Substitutions in a minibinder against ribonuclease P protein

A phenylalanine on a beta strand stood out at this site, set among other hydrophobic side chains and bordered by serines, lysines and arginines. It belonged to the target, the ribonuclease P protein component from Bacteriovoracales.

Target sequence: MELNNSLKFNFPKNNRLLSAKDFSYLKEEALFVRSGLFLFFHKTSQKSDGKTRIGISISSKNCNAVKRNLLKRKIREFFRHSEFRDLNRDIVIVLNKRRFKSVEDSLLKIEADLNAGFKNISKS

Starting minibinder, 65 residues: SEEEREELMRLYIRAAFDALEKIANAKSEEEAEEYDDILQELAQEAVDIAESGSEEDEEDEDDDQ

This is the structural model for those sequences.
Amino acid sequence: MELNNSLKFNFPKNNRLLSAKDFSYLKEEALFVRSGLFLFFHKTSQKSDGKTRIGISISSKNCNAVKRNLLKRKIREFFRHSEFRDLNRDIVIVLNKRRFKSVEDSLLKIEADLNAGFKNISKS
Amino acid sequence: SEEEREELMRLYIRAAFDALEKIANAKSEEEAEEYDDILQELAQEAVDIAESGSEEDEEDEDDDQ
Repeated sequence: MELNNSLKFNFPKNNRLLSAKDFSYLKEEALFVRSGLFLFFHKTSQKSDGKTRIGISISSKNCNAVKRNLLKRKIREFFRHSEFRDLNRDIVIVLNKRRFKSVEDSLLKIEADLNAGFKNISKS
Repeated sequence: SEEEREELMRLYIRAAFDALEKIANAKSEEEAEEYDDILQELAQEAVDIAESGSEEDEEDEDDDQ
């Protein structure tokens, strides 16, 4: 329990999209942005508390679970140290299958592609 | 037409979020992986519709070296 839960619970719940209810809200009129490796689906925060909440989806067909968890961790690390934590947005980040070449290639591009995508969202 | 394209894109986005709801409610890791694969396909279809692949002449082409 502790190891698996620690990885997920080190990312505060106030910044995560976790439930079917969260996704039902986004389903209605979510906006769409593509930025290199990533697809961003986003909408004004359901809680409307000035915070950004993110969910991350990476298909098992892209890479194995170890590498998927590595990529998710890197995305969360970028987000936690970024200026984008207070956008008042609910955001789902999906790895773009057509742009994915390898985990190694993705690791080189994560910061630039995430930064560009979040900047696009912040201007909307 | 643009209206038909946009409507179809939105249908795929809604279906992708339906898959996300099922992932959140999944009873096993195996079930979650099945819906995660479905989500990826639906999200990619929405992207393909929005970008029309190579027909839109935007940054999804690699010929501007």

All structures and binding changes here were computed by a model, and none was measured. Each step altered the best design so far and was compared with it. Substitutions always refer to the binder.

Given L20Q and D36N in step 1, the model expected diminished binding. Binder Leu20, on the first helix, had rested against target Phe23 and Val92, while binder Asp36, on the second, had hydrogen-bonded to target Ser57. The variant could not be placed reliably. An amide may have suited the hydrophobic patch poorly, or the lost charge may have mattered, and neither change was kept.

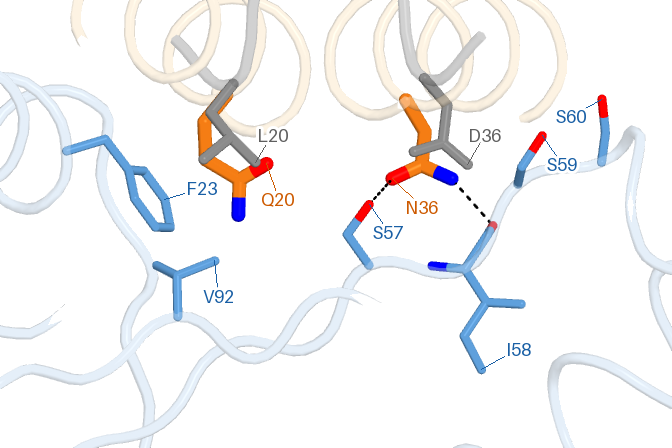
D36N and L20Q near target Phe23, Ser57 and Val92, with old side chains in gray, new ones in orange and target residues in blue. In every panel, a dashed line is a polar contact in that particular model; the text counts only contacts that most of the models share.

In step 2, Q40N appeared neutral for predicted binding. Binder Gln40, on the second helix, had touched target Ser59. The shorter asparagine held that contact and added a hydrogen bond to the backbone of target Leu95. The extra bond brought no evident benefit, so glutamine stayed.

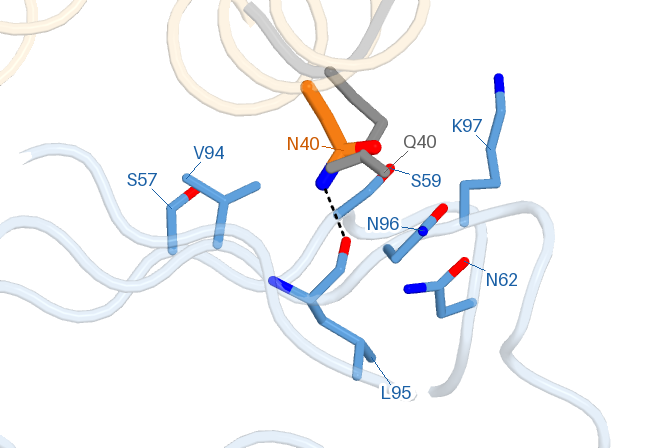
Q40N among target Ser57, Ser59, Leu95 and Lys97.

If given R14W and A50K, as in step 3, the binder was predicted to bind worse. Its Arg14, on the first helix, had lain against target Lys27 and formed a salt bridge with Glu28, while its Ala50, on the second, only grazed target Phe32. No dependable pose emerged to show whether the bulky ring, the lost bridge or the added lysine was responsible. Both were dropped.

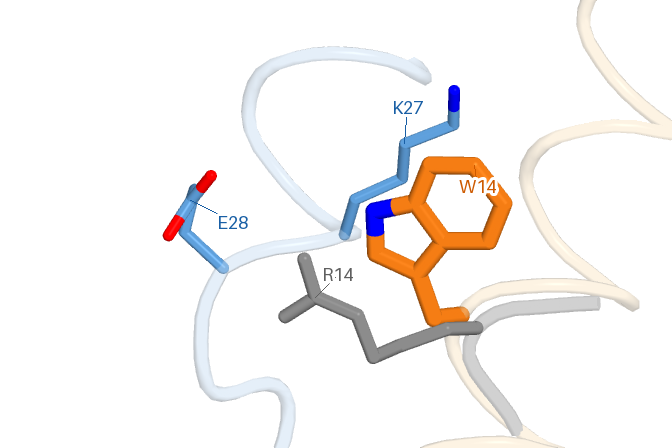
R14W beside target Lys27 and Glu28.

With F17Y and A24M in step 4, the modelled complex seemed more loosely bound. On the binder's first helix, Phe17 had nestled among target Phe23, Leu26, Lys27, Ala30, Phe41 and Val92, and binder Ala24 had sat against target Ser19, Ala20 and Phe23. Both substitutions added bulk in close quarters, so crowding was plausible, although the pose was too uncertain to confirm it. The starting design stood.

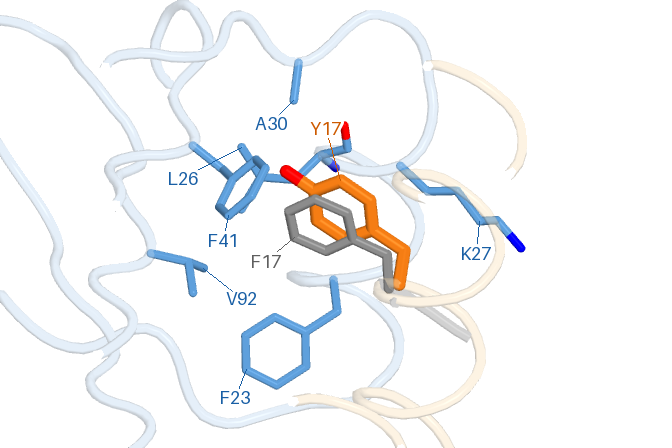
F17Y laid onto the earlier pose, among target Phe23, Leu26, Lys27 and Phe41.

Given F17L alone in step 5, the model expected improved binding. Leucine still met target Leu26, Lys27 and Phe41 but gave up the ring's other contacts, and the binder shifted. Its Ile13 reached target Phe32, its Ala16 target Phe41, and its Leu20 target Val94. Binder Arg14 lost its bridge to target Glu28, and binder Glu21 its hydrogen bonds to target Ser24. The smaller side chain may have let the helix settle more broadly onto the hydrophobic strands. F17L was carried forward.

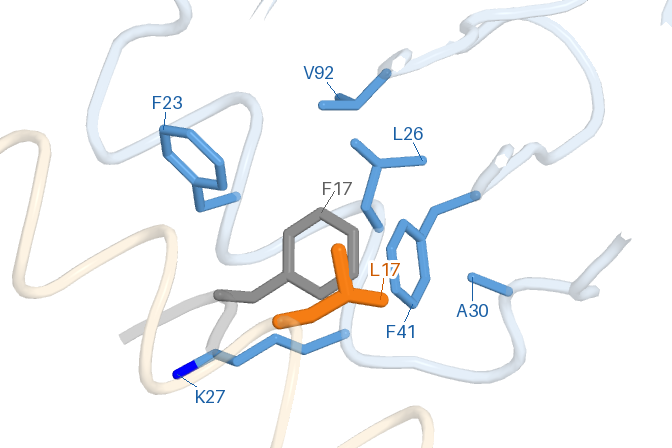
F17L among target Phe23, Leu26, Lys27, Phe41 and Val92.

In step 6, R10Q with E33R appeared to compromise predicted binding severely. Binder Arg10, on the first helix, had only brushed target Glu29, whereas binder Glu33, on the second, had hydrogen-bonded to target Ser60 and leaned on Lys61. Reversing a charge beside that lysine could have caused repulsion, but neither substitution was tested alone and no trustworthy pose was found. The pair was discarded.

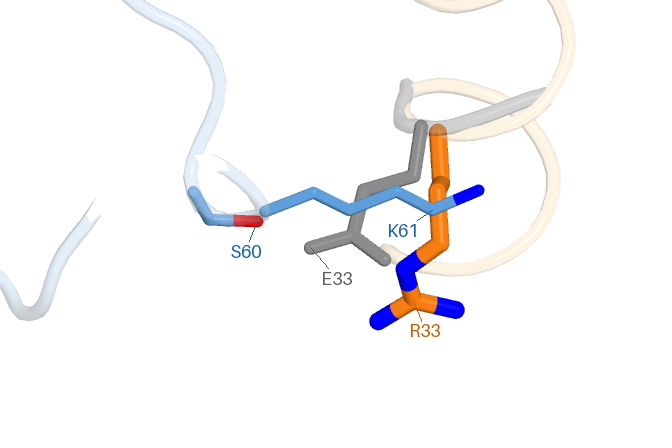
E33R laid onto the earlier pose, beside target Ser60 and Lys61.

If given R14F and V47F, as in step 7, the binder was predicted to bind far worse. Its Arg14 had contacted target Lys27, and its Val47, on the second helix, target Phe32 and Arg34. The model could not settle on a placement, and the old contacts did not explain so large a loss. The variant was set aside.

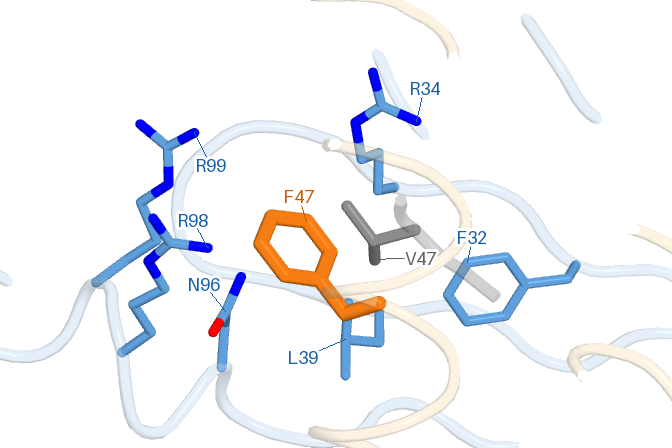
V47F near target Phe32, Arg34, Leu39 and Arg98.

With I13T and D57G in step 8, the computed complex seemed looser. Binder Ile13, on the first helix, had touched target Ala30, Phe32 and Phe41. Threonine no longer reached Phe32, which binder Met9 picked up instead. Binder position 57 made no lasting contact before or after. A smaller, more polar residue may have covered the aromatic patch less well, or glycine may have weakened the second helix. Neither was retained.

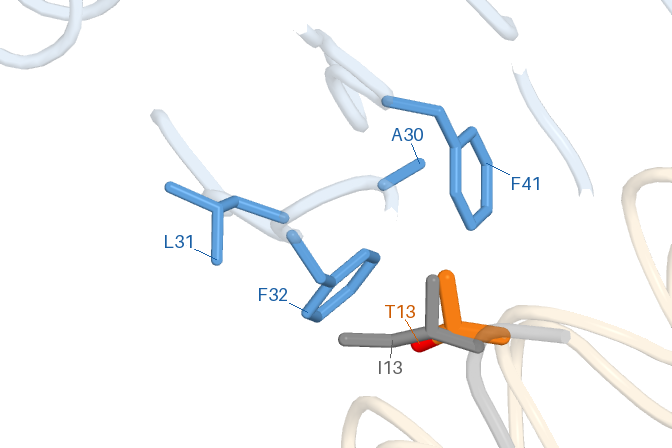
I13T near target Ala30, Phe32 and Phe41.

Given R14L and E33S in step 9, the model expected greatly diminished binding. The substitutions replaced the binder's arginine beside target Lys27 and its glutamate at target Ser60 and Lys61. A short, uncharged serine might have served that loop poorly, but without a credible pose or separate tests the cause stayed open. The best design so far was unchanged.

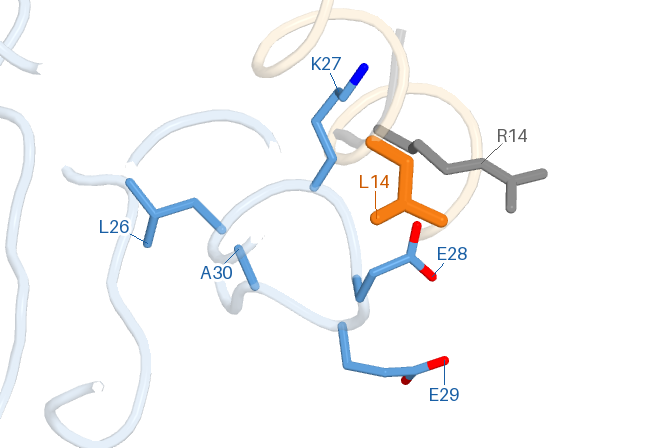
R14L laid onto the earlier pose, near target Lys27, Glu28 and Glu29.

In step 10, I13T with E51R appeared to compromise predicted binding badly. Besides trimming Ile13 at the aromatic patch, this pair removed a salt bridge between binder Glu51, on the second helix, and target Arg34. Setting arginine opposite arginine probably added to the cost, though the variant's position could not be established. Both were rejected.

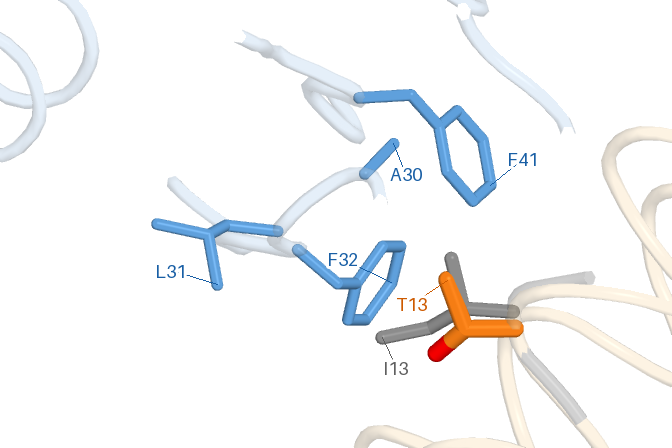
I13T with target Ala30, Leu31, Phe32 and Phe41.

If given A24V and E29D, as in step 11, the binder was expected to bind much worse. Its Ala24 had fitted against target Phe23, while its Glu29, early in the second helix, had scarcely reached target Ser60. No reliable pose resulted, and the pair was dropped. Together with step 4, this suggested little room at position 24, although each enlargement came with another change.

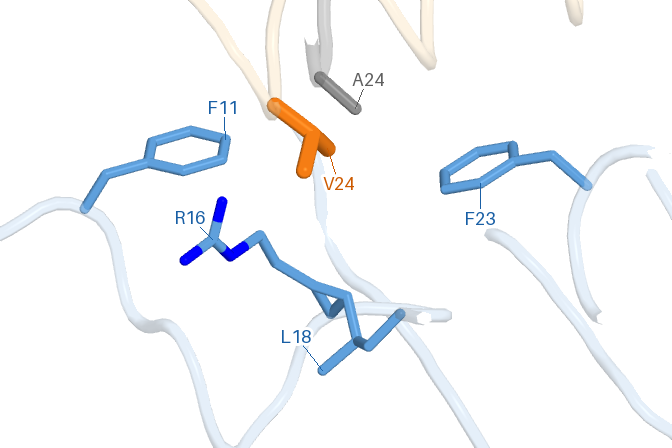
A24V near target Phe11, Arg16, Leu18 and Phe23.

With D36A in step 12, the modelled complex seemed far more loosely bound. In the shifted pose, binder Asp36 had lain against target Ser59, hydrogen-bonded to it and formed a salt bridge with target Lys97. Alanine could make neither bond, and the binder lost its well-defined placement. As the only change, it pointed directly to the value of this aspartate, which stayed.

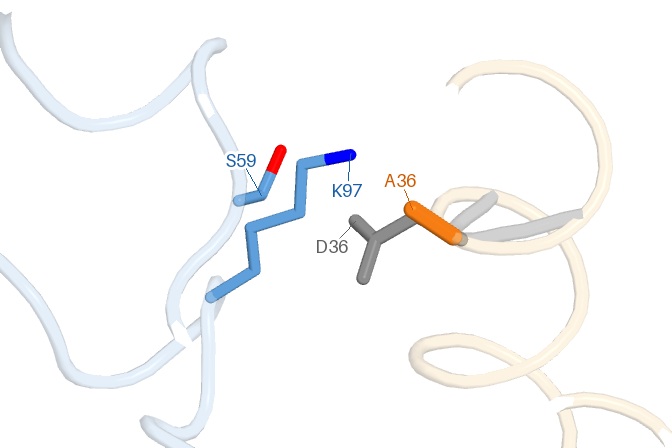
D36A laid onto the earlier pose, beside target Ser59 and Lys97.

Given D36E and E51R in step 13, the model expected sharply diminished binding. Glutamate preserved the charge facing target Ser59 and Lys97 but lengthened the side chain, while E51R again removed the acidic partner of target Arg34. The pose was unresolved, and the charge reversal obscured whether the longer acid was tolerable. Neither was adopted.

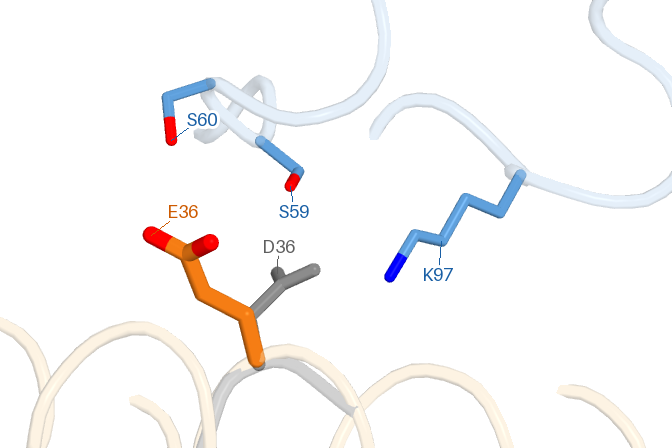
D36E laid onto the earlier pose, near target Ser59, Ser60 and Lys97.

In step 14, L20Y with V47F appeared to boost predicted binding greatly. Binder Tyr20 still met target Phe23 and Val92, but exchanged Phe41 and Val94 for Gly55 and Ile56 and hydrogen-bonded to the Ile56 backbone. Glycine's lack of a side chain may have left room for the ring. Binder Phe47 retained target Phe32 and Arg34 and extended to target Leu39 and Arg98, plausibly because an aromatic face suits both hydrocarbon and arginine.

The pose shifted again. Binder Leu17 gained target Val92, binder Glu33 bridged to target Arg68, and binder Asp36 hydrogen-bonded to target Ser57 while losing its packing against Ser59. Binder Ala16 and Ala46 parted from target Phe41 and Phe32, respectively. V47F had also been in the poor variant of step 7, so its companion mattered, but neither substitution could be credited alone. Both joined F17L in the best design so far.

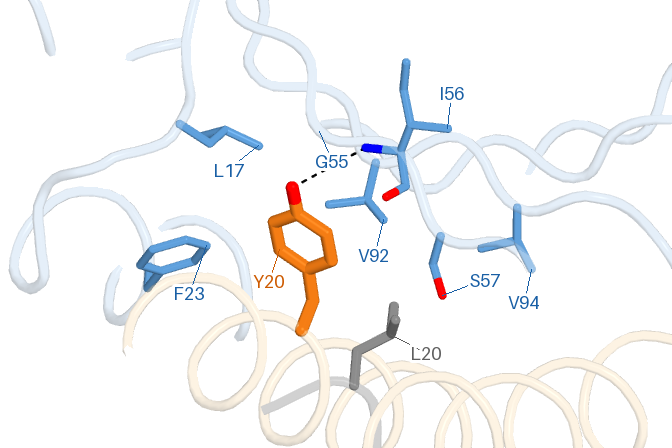
L20Y among target Phe23, Gly55, Ile56 and Val92.

If given R14F and Q40N, as in step 15, the binder was predicted to bind about as well as before. Its Phe14 lay against target Lys27 as arginine had. Its Asn40 still touched target Ser59 and bonded to Ser57, but gave up glutamine's packing against target Lys97 and its hydrogen bonds to the Leu95 and Lys97 backbone. Binder Met9 gained target Phe32, while binder Asp18, Tyr20 and Asp36 each lost some packing. These exchanges may have cancelled out, and the variant was not kept.

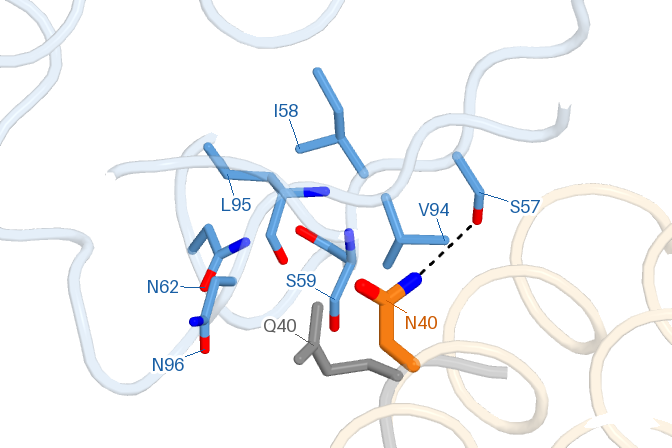
Q40N near target Ser57, Ser59 and Leu95.

With D18N and D48E in step 16, the computed complex seemed much looser. Binder Asp18, on the first helix, had rested on target Lys27 and formed a salt bridge with it, whereas asparagine found no stable partner. On the second helix, binder Glu48 preserved aspartate's bridge to target Arg98, but binder Gln44 lost its hydrogen bond to that arginine. Binder Tyr20 also lost its packing against target Ile56. The missing charge was a likely cause, though the longer acid could have disturbed its neighbours. Both aspartates stayed.

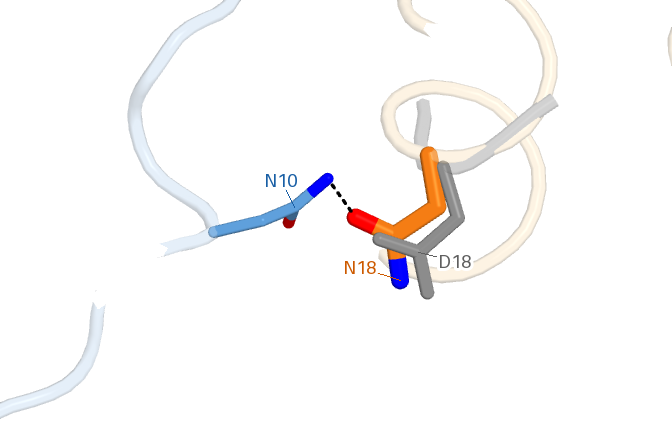
D18N with the old binder laid onto the new pose, and target Asn10 drawn.

Given R14F and A46V in step 17, the model expected improved binding. Binder Phe14 again took over the contact with target Lys27. On the second helix, binder Ala46 had only skimmed target Phe32, whereas valine pressed against both Phe32 and Phe41. Binder Asp18, Tyr20 and Ala50 lost packing against target Lys27, Ile56 and Phe32, respectively. Better filling of the aromatic patch was a reasonable explanation, although A46V was never tested alone. Both substitutions were kept.

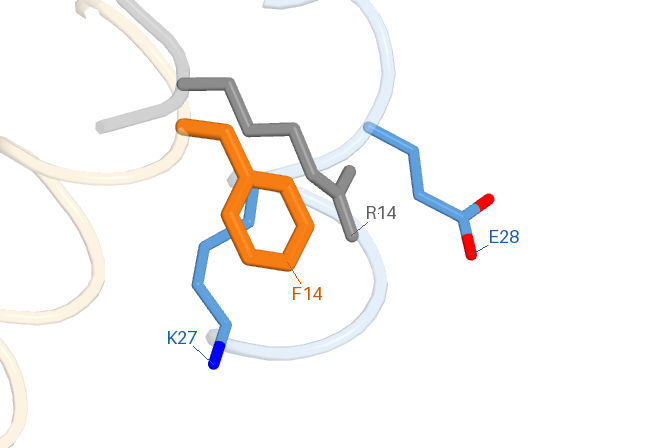
R14F next to target Lys27 and Glu28.

The best design overall carried R14F, F17L, L20Y, A46V and V47F. Its interface was modelled with confidence, and it was predicted to bind far better than the starting design.

Final sequence: SEEEREELMRLYIFAALDAYEKIANAKSEEEAEEYDDILQELAQEVFDIAESGSEEDEEDEDDDQ

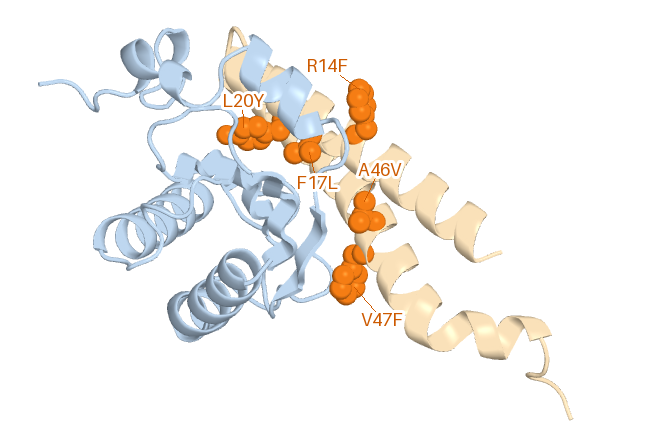
The whole final complex, with the target in pale blue, the binder in pale orange and side chains that differ from the start as orange spheres.

The predictions favored a binder with carefully sized hydrophobic residues over target Phe23, Phe32, Phe41 and Val92. On the binder, that meant leucine over phenylalanine at 17, tyrosine at 20 together with phenylalanine at 47, and valine at 46 together with phenylalanine at 14, while Ile13 and a small Ala24 stayed in place. Around that core they favored acids: binder Asp36 by the target's Ser57 to Ser59 stretch, and binder Asp18, Glu33, Asp48 and Glu51 facing target Lys27, Arg68, Arg98 and Arg34, respectively. The clearest thing to avoid was stripping the side chain from Asp36. Paired substitutions also argued, less directly, against neutralizing or reversing the acids at 18, 33 and 51, enlarging position 24, or placing threonine at 13 or glutamine at 20.